The target was methylated-DNA–protein-cysteine methyltransferase from Candidatus Dojkabacteria: MSTASDAVFRSLRLVPKGRVVTYGQLASASGIKSARAVGRILHNNPNIETNPCHRVVFADGSLSESFAFGGFEAQYELLRSEGVFFSKNKVDLKISGYHFREVDGSPLS

The starting design was an 81-residue helical minibinder: QSPKEAFVRFFRRALAAVRRLERAIEEGSMSEEEILREIRRIAREARRLDPQFRIMARALISLLPERFRREVEAELERPDQ

Structure prediction before any mutation:
């Protein structure tokens, strides 16, 4: 497991049930410059129960057709069952979005 | 087959089956006994998956009326014989 992967999964574990973050938010919180690199790390997630990768969405709230654990429909049903709010098949980030807190006092995005 | 691949195949079949059950319940086209039989079958398949995927089985359960959810949970918790 790379240092980047460890950082991403550590940040991901902070996202509570019923909330989501974007790839960009997760990249920023993890010290990773590339949202694409985050996507690749999440695709290789060893355990969805401990690392809730379904809680990561695109900036517009849309879900991933390539979600590693069953594509769009699996991600949708997981988030819906957790109480995430959808509008027209996209997560409503105003209602269901999560904002990381800086542990070391750095500014939040 | 990896545990993730086994889960993906299960999820697709189970989602389709649960949606058929939803329609049958709404239409009254299946008896409660027939519905419970199908629910137990789905739950038995789910029980054989890697435990990490039980969150997905529970997500599918949320599509069913509450009166059937207890049966699914009971089957998921049964000791393997």

The target's site combined loops, carrying Asn47, Ile48 and Phe69, with a helical face where Ala74 and Leu78 lay among the charged Glu73, Glu77 and Arg80. The binder met it with helices 1 and 3. Every structure and outcome here came from computation, not from an assay. Each trial changed the incumbent, the best design up to that point.

## Trial 1: Ile55

We begin in binder helix 3, with Ile55 to Leu. The isoleucine packed on the target's Leu78. Introducing leucine sharply lowered predicted affinity, and no reliable complex emerged. The two are isomers, so shape probably mattered here beyond hydrophobicity.

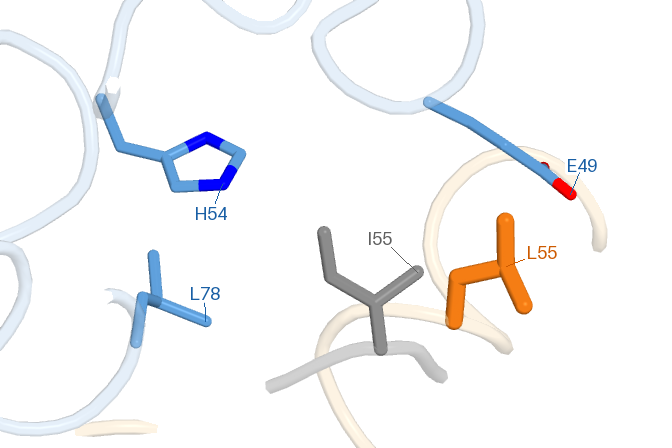
Ile55 to Leu near target Glu49, His54 and Leu78, with the old side chain gray, the new orange and target residues blue. In every panel, a dashed line is a polar contact in that particular model; the text goes by what most predictions agree on, which may be fewer bonds.

## Trial 2: Ala59

Ala59 to Leu changed a helix 3 residue that grazed the target's Glu77, Leu78, Arg80 and Ser81. It seemed to diminish modelled affinity greatly. The binder had no dependable placement, perhaps because there was little room beyond a methyl group.

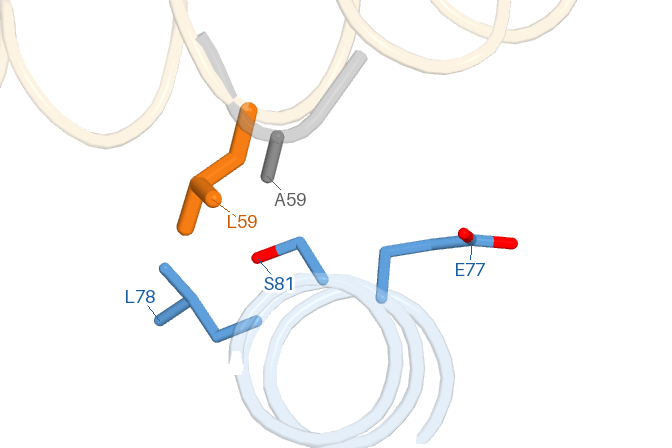
Ala59 to Leu, overlaid on the earlier pose, near target Glu77, Leu78 and Ser81.

## Trial 3: Phe11 and Leu63

Phe11 to Val came with Leu63 to Val. Phe11, in helix 1, packed on the target's Glu73, Ala74 and Glu77, while Leu63, in helix 3, brushed Glu77 and Arg80. Predicted binding was on par with the incumbent's, which stayed. Both valines made only glancing contacts, but a new hydrogen bond from binder Lys4 to the target's Asn45 backbone may have compensated.

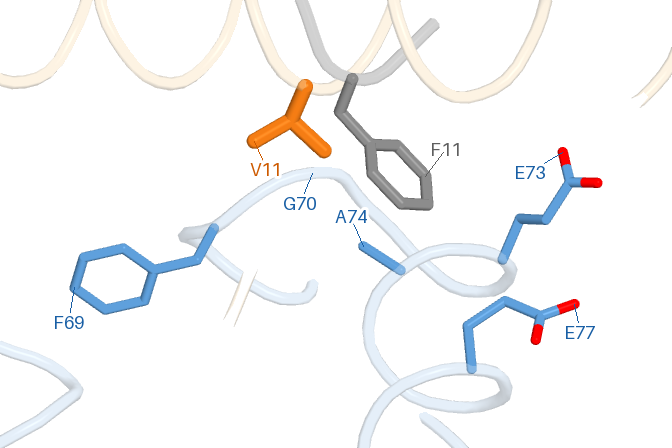
Phe11 to Val near target Phe69, Gly70, Glu73, Ala74 and Glu77.

## Trial 4: Arg19

Arg19 to Glu reversed a helix 1 charge that formed salt bridges with the target's Glu73 and Glu77. It badly hurt computed binding, leaving no credible pose. A carboxylate facing two others was probably repelled.

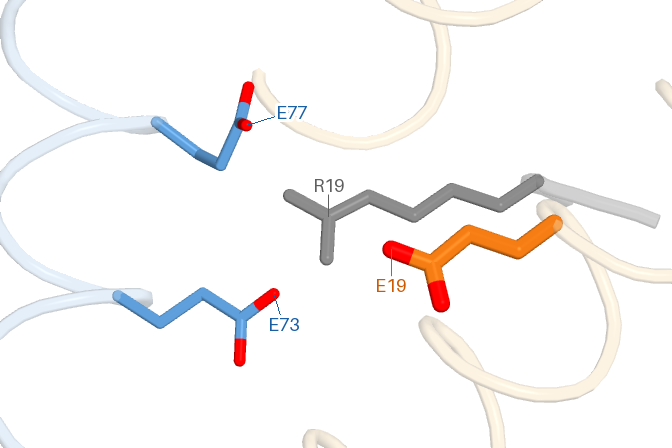
Arg19 to Glu near target Glu73 and Glu77.

## Trial 5: Leu15 and Gln52

Next came Leu15 to Tyr and Gln52 to Leu. Leu15, in helix 1, packed on the target's Glu73; Gln52, in helix 3, packed on Asn47 and hydrogen-bonded to the Ile48 backbone. The complex was predicted to be less stable. Tyr15 rested on Glu77, while Leu52 only skimmed the loop. Losing Gln52's hydrogen bond, and binder Arg19's bridge to Glu73, may have outweighed new contacts elsewhere.

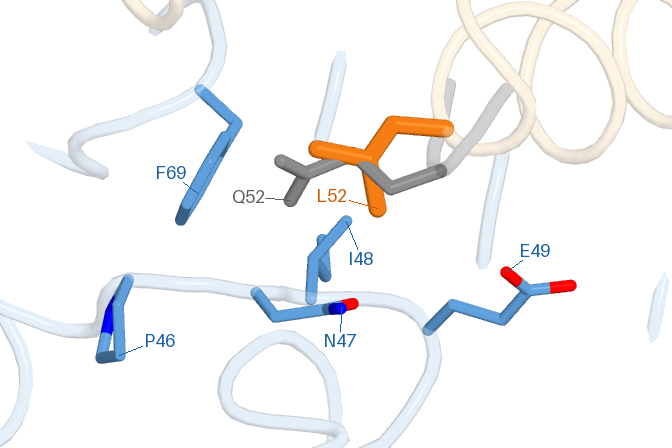
Gln52 to Leu near target Pro46, Asn47, Ile48, Glu49 and Phe69.

## Trial 6: Gln52 and Ala59

Gln52 to Asn shortened the side chain bonded to the target's Ile48 backbone, and Ala59 to Gln enlarged the one beside Leu78. This sequence bound far more loosely in the prediction, with no trustworthy pose. Lost reach, crowding, or both could have been responsible.

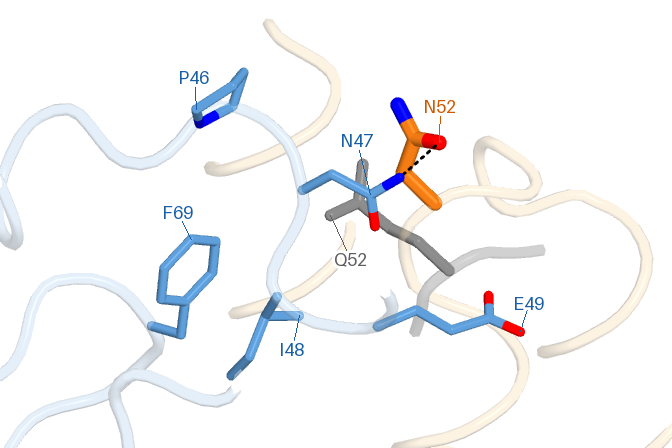
Gln52 to Asn near target Pro46, Asn47, Ile48, Glu49 and Phe69.

## Trial 7: Val72

Val72 to Leu lay in helix 4, where the valine made no lasting target contact. Introducing it greatly raised predicted affinity, and the variant became the incumbent. Leu72 also stayed clear of the target. However, binder Phe7 gained packing on the target's Ile48, Val8 on Phe69, and Arg54 a salt bridge to Glu49, while Phe53 left Phe69. Leucine may have adjusted how the binder's helices sat together.

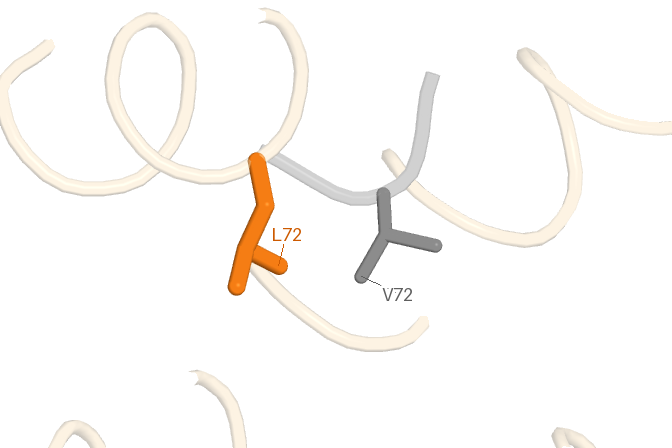
Val72 to Leu, with no target residue close enough to draw.

## Trial 8: Lys4 and Ser62

Lys4 to Ile was paired with Ser62 to Arg. Lys4, in helix 1, hydrogen-bonded to the target's His43 backbone and packed on Ala68 and Phe69; Ser62, in helix 3, hydrogen-bonded to Arg80. The pair seemed to diminish modelled affinity severely, and no convincing complex formed. Isoleucine's side chain cannot hydrogen-bond, and arginine may have repelled Arg80.

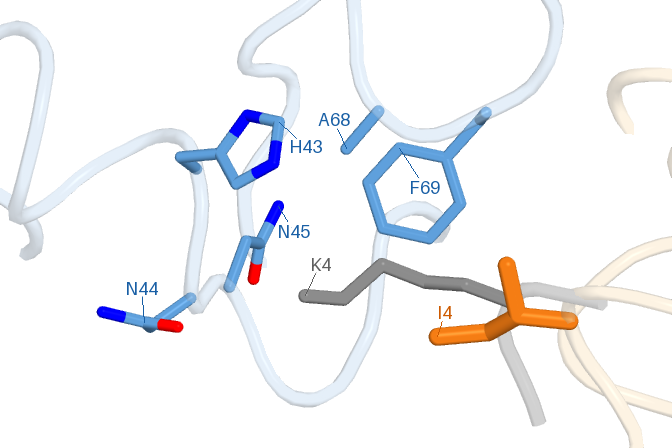
Lys4 to Ile near target His43, Asn44, Asn45, Ala68 and Phe69.

## Trial 9: Arg19 and Leu63

Now consider Arg19 to Lys with Leu63 to Arg. Arg19 bridged to the target's Glu77, and Leu63 packed on Arg80. Predicted binding was better than the incumbent's, and both changes were kept. Lys19 made no steady contact, but Arg63 took over the Glu77 bridge, despite lying near the like-charged Arg80. Binder Phe11 and Leu15 also gained packing on Glu77. Helix 3 may have offered a better approach to that glutamate, though neither change was tested alone.

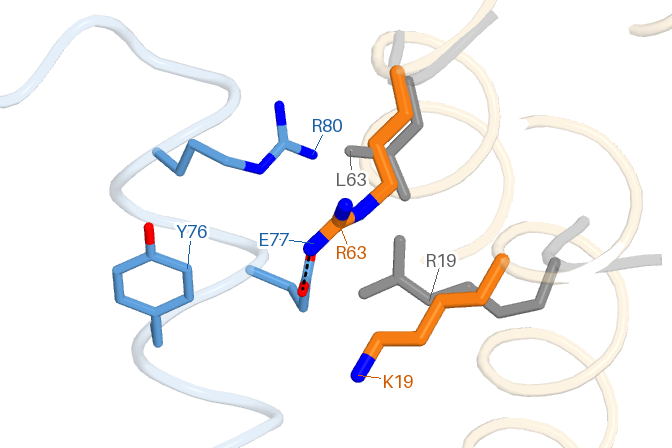
Leu63 to Arg and Arg19 to Lys near target Tyr76, Glu77 and Arg80.

## Trial 10: Leu15 and Met56

Leu15 to Asn and Met56 to Lys made two hydrophobic positions polar. Leu15 packed on the target's Glu77, and Met56, in helix 3, on Ala74 and Leu78. The changes hurt computed binding greatly, and the pose became uncertain. Burying a charge against nonpolar residues was one likely cost, and shortening position 15 another.

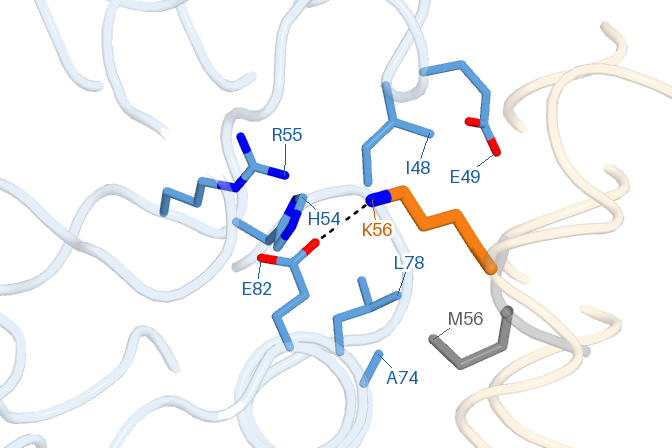
Met56 to Lys near target Ile48, His54, Ala74 and Leu78.

## Trial 11: Phe11 and Gln52

Phe11 to Ile accompanied Gln52 to Leu. Phe11 covered the target's Glu73, Ala74 and Glu77, while Gln52 hydrogen-bonded to the Pro46 and Ile48 backbones. The complex was expected to be much less stable. Ile11 retained only Ala74, and Leu52 packed on Ile48 and Phe69 without hydrogen bonds. Since valine had been tolerated at 11 in an earlier design, suspicion fell more on Leu52.

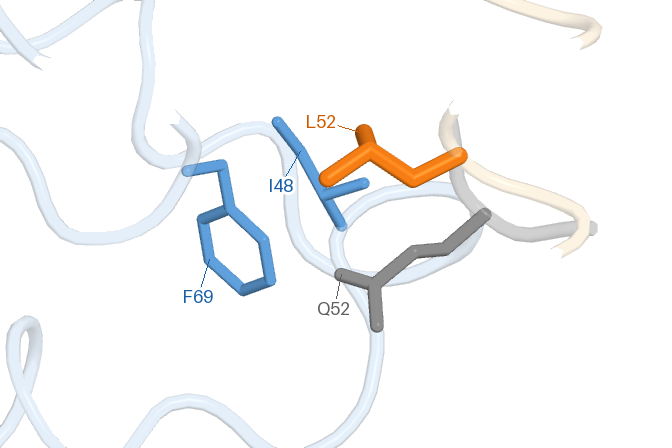
Gln52 to Leu near target Ile48 and Phe69, with the old binder overlaid on the new pose.

## Trial 12: Leu15 and Ile39

Leu15 to Arg changed a residue packed on the target's Glu77; Ile39 to Val, in helix 2, changed one without steady target contact. The sequence was predicted to bind about as tightly, so the incumbent stayed. Arg15 packed on Glu73 and bridged to both glutamates, while Val39 remained uninvolved. The cost of stripping water from those charges may have offset the bridges.

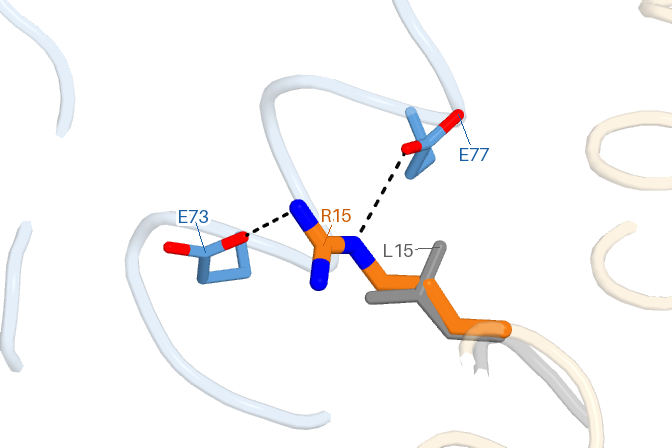
Leu15 to Arg near target Glu73 and Glu77.

## Trial 13: Phe11 and Arg12

Phe11 to His came with Arg12 to Leu. Phe11 lay across the target's Glu73, Ala74 and Glu77, whereas Arg12 had no regular partner. Introducing the pair steeply lowered predicted affinity. His11 kept only Ala74, Leu12 found no partner, and binder Leu15 left Glu77. Thinner packing, or one less positive charge near the acidic patch, might explain it.

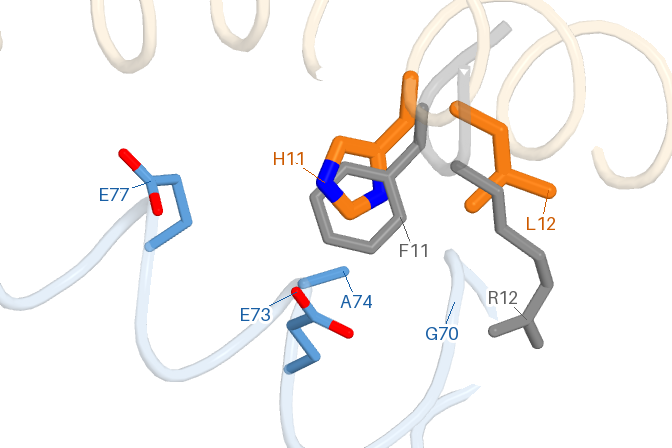
Phe11 to His and Arg12 to Leu near target Gly70, Glu73, Ala74 and Glu77.

## Trial 14: Leu49 and Ile55

Leu49 to Asn changed a binder loop residue with no steady target contact, and Ile55 to Phe changed one packed on the target's Ile48 and Leu78. Together they seemed to enhance modelled affinity, and both were carried forward. Phe55 spanned Ile48, Glu49, His54 and Leu78, while Asn49 stayed off the interface. The broad ring plausibly filled space that neither isoleucine nor leucine could, though Asn49 may have helped indirectly.

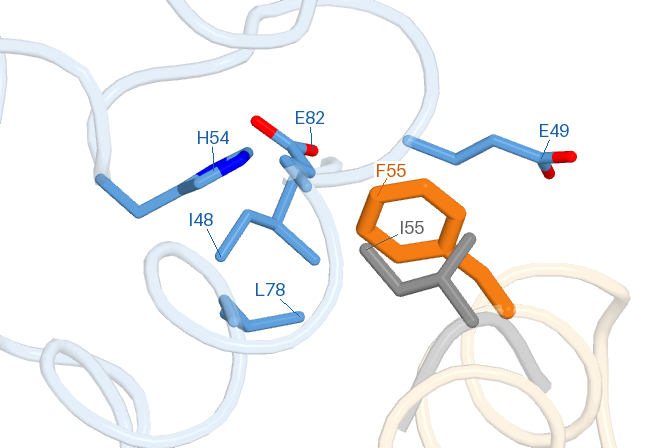
Ile55 to Phe near target Ile48, Glu49, His54, Leu78 and Glu82.

## Trial 15: Leu15

Leu15 to Val shortened the side chain resting on the target's Glu77. Predicted binding was far worse than the incumbent's. Val15 still touched Glu77, but three other helix 1 contacts vanished: Lys4 with the target's Asn45, Val8 with Gly70, and Phe11 with Glu73. A short, beta-branched residue, less comfortable in a helix, may have unsettled that face.

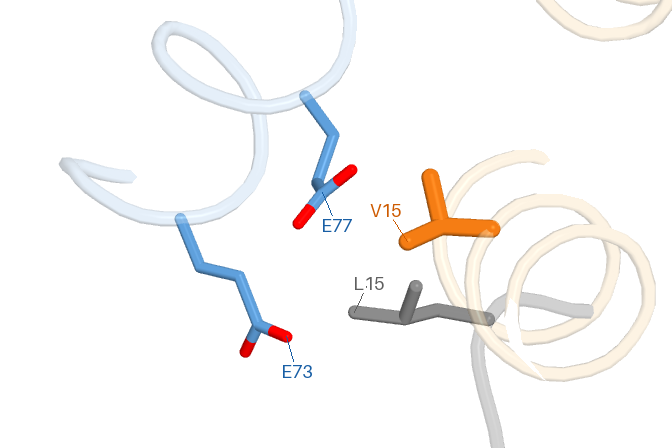
Leu15 to Val near target Glu73 and Glu77.

## Trial 16: Phe11 and Phe55

Phe11 to Tyr and Phe55 to His made two rings more polar. Phe11 packed on the target's Glu73, Ala74 and Glu77, and Phe55 on Ile48, Glu49, His54 and Leu78. This hurt computed binding substantially. Tyr11 hydrogen-bonded to the Ala74 backbone but lost Glu77; His55 hydrogen-bonded to Glu82 but packed only on Leu78. The new bonds apparently did not repay the lost packing.

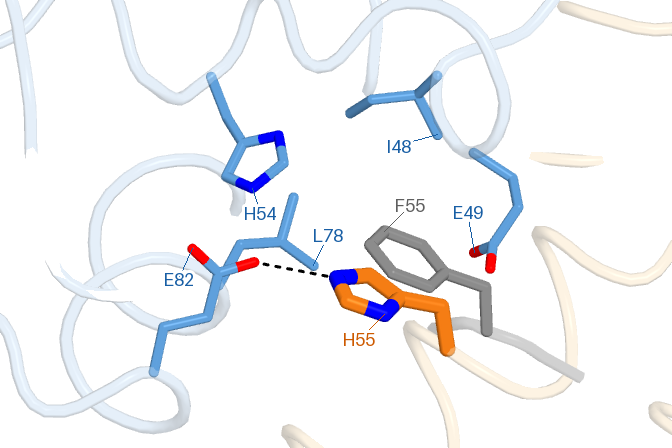
Phe55 to His near target Ile48, Glu49, His54, Leu78 and Glu82.

## Trial 17: Phe11 and Leu60

Phe11 to Asn removed the ring over the target's Glu73, Ala74 and Glu77, and Leu60 to Met changed a helix 3 residue packed on Glu77. The complex was predicted to be less stable. Asn11 hydrogen-bonded to the Phe69 backbone, and Met60 only grazed Glu77. Again, a hydrogen bond seemed a poor exchange for packing.

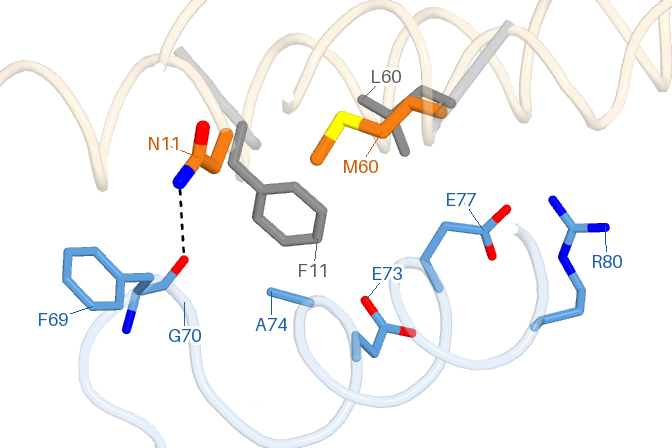
Phe11 to Asn and Leu60 to Met near target Phe69, Glu73, Ala74 and Glu77.

## Trial 18: Phe7 and Leu60

Phe7 to Tyr was joined by Leu60 to Ser. Phe7, in helix 1, packed on the target's Ile48 and Phe69, and Leu60 on Glu77. This sequence bound much more loosely in the prediction. Tyr7 kept only Phe69, Ser60 lost contact, and binder Phe11 shifted from the glutamates toward Leu78. Either the added hydroxyl or the gap at 60 could have disturbed the fit.

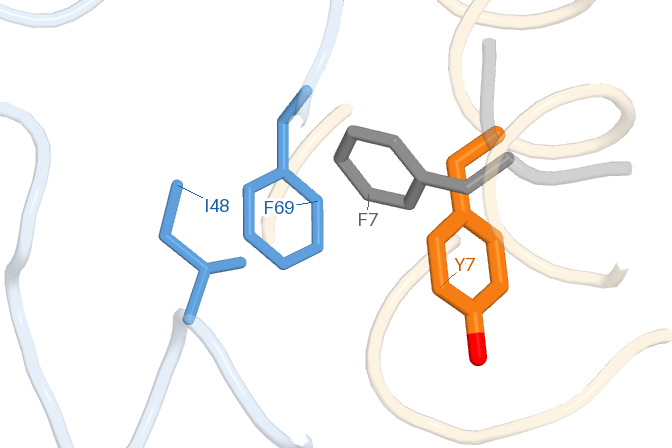
Phe7 to Tyr near target Ile48 and Phe69.

## Trial 19: Phe55 and Met56

Phe55 to Gly and Met56 to Asp changed neighbours that both packed on the target's Leu78, with Phe55 also reaching Ile48, Glu49 and His54. Introducing them drastically lowered predicted affinity, leaving no reliable pose. Glycine probably left a hole and loosened the helix, while aspartate put charge against nonpolar surface.

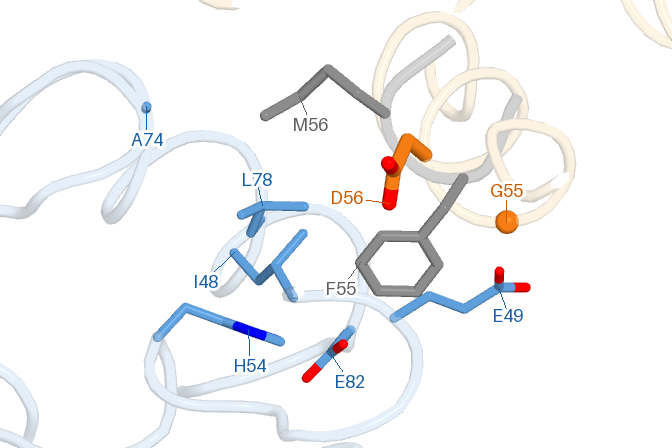
Phe55 to Gly and Met56 to Asp, overlaid on the earlier pose, near target Ile48, His54, Ala74 and Leu78.

## What the target wanted

The best design came from trial 14, with a confidently modelled interface and far better predicted binding than the start. It carried Arg19 to Lys, Leu49 to Asn, Ile55 to Phe, Leu63 to Arg and Val72 to Leu: QSPKEAFVRFFRRALAAVKRLERAIEEGSMSEEEILREIRRIAREARRNDPQFRFMARALISRLPERFRRELEAELERPDQ

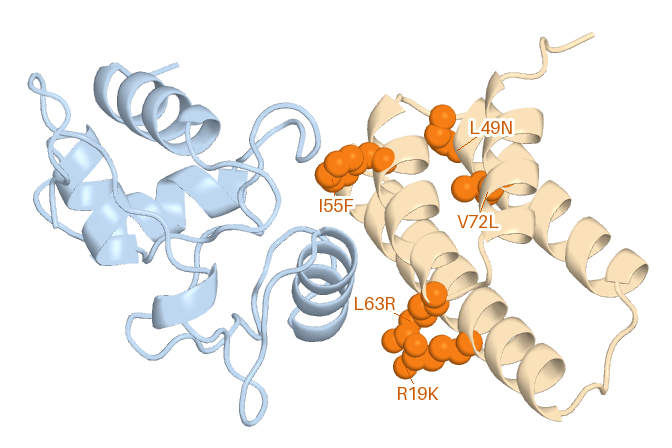
The final complex, with the target pale blue, the binder pale orange and side chains that differ from the start as orange spheres.

The predictions favored a hydrophobic centre: binder Phe7 and Val8 on the target's Phe69, Phe55 between Ile48 and Leu78, and Met56 and a small Ala59 against Leu78. Binder Phe11, Leu15 and Leu60 packed around the target's Glu77, although valine at 11 and arginine at 15 were each tolerated once.

At the edges, they favored hydrogen bonds from binder Lys4 and Gln52 to the target's backbone and from Ser62 to Arg80, plus a positive charge reaching Glu77, finally supplied by Arg63. Away from the interface, Leu72 gave the largest predicted gain.

They disfavored an acid at binder position 19, bulk at 59, valine at 15 and leucine at 55. With less certainty, because the changes came in pairs, they also argued against replacing Gln52 and against polar substitutes for the packing residues, even ones that made new hydrogen bonds.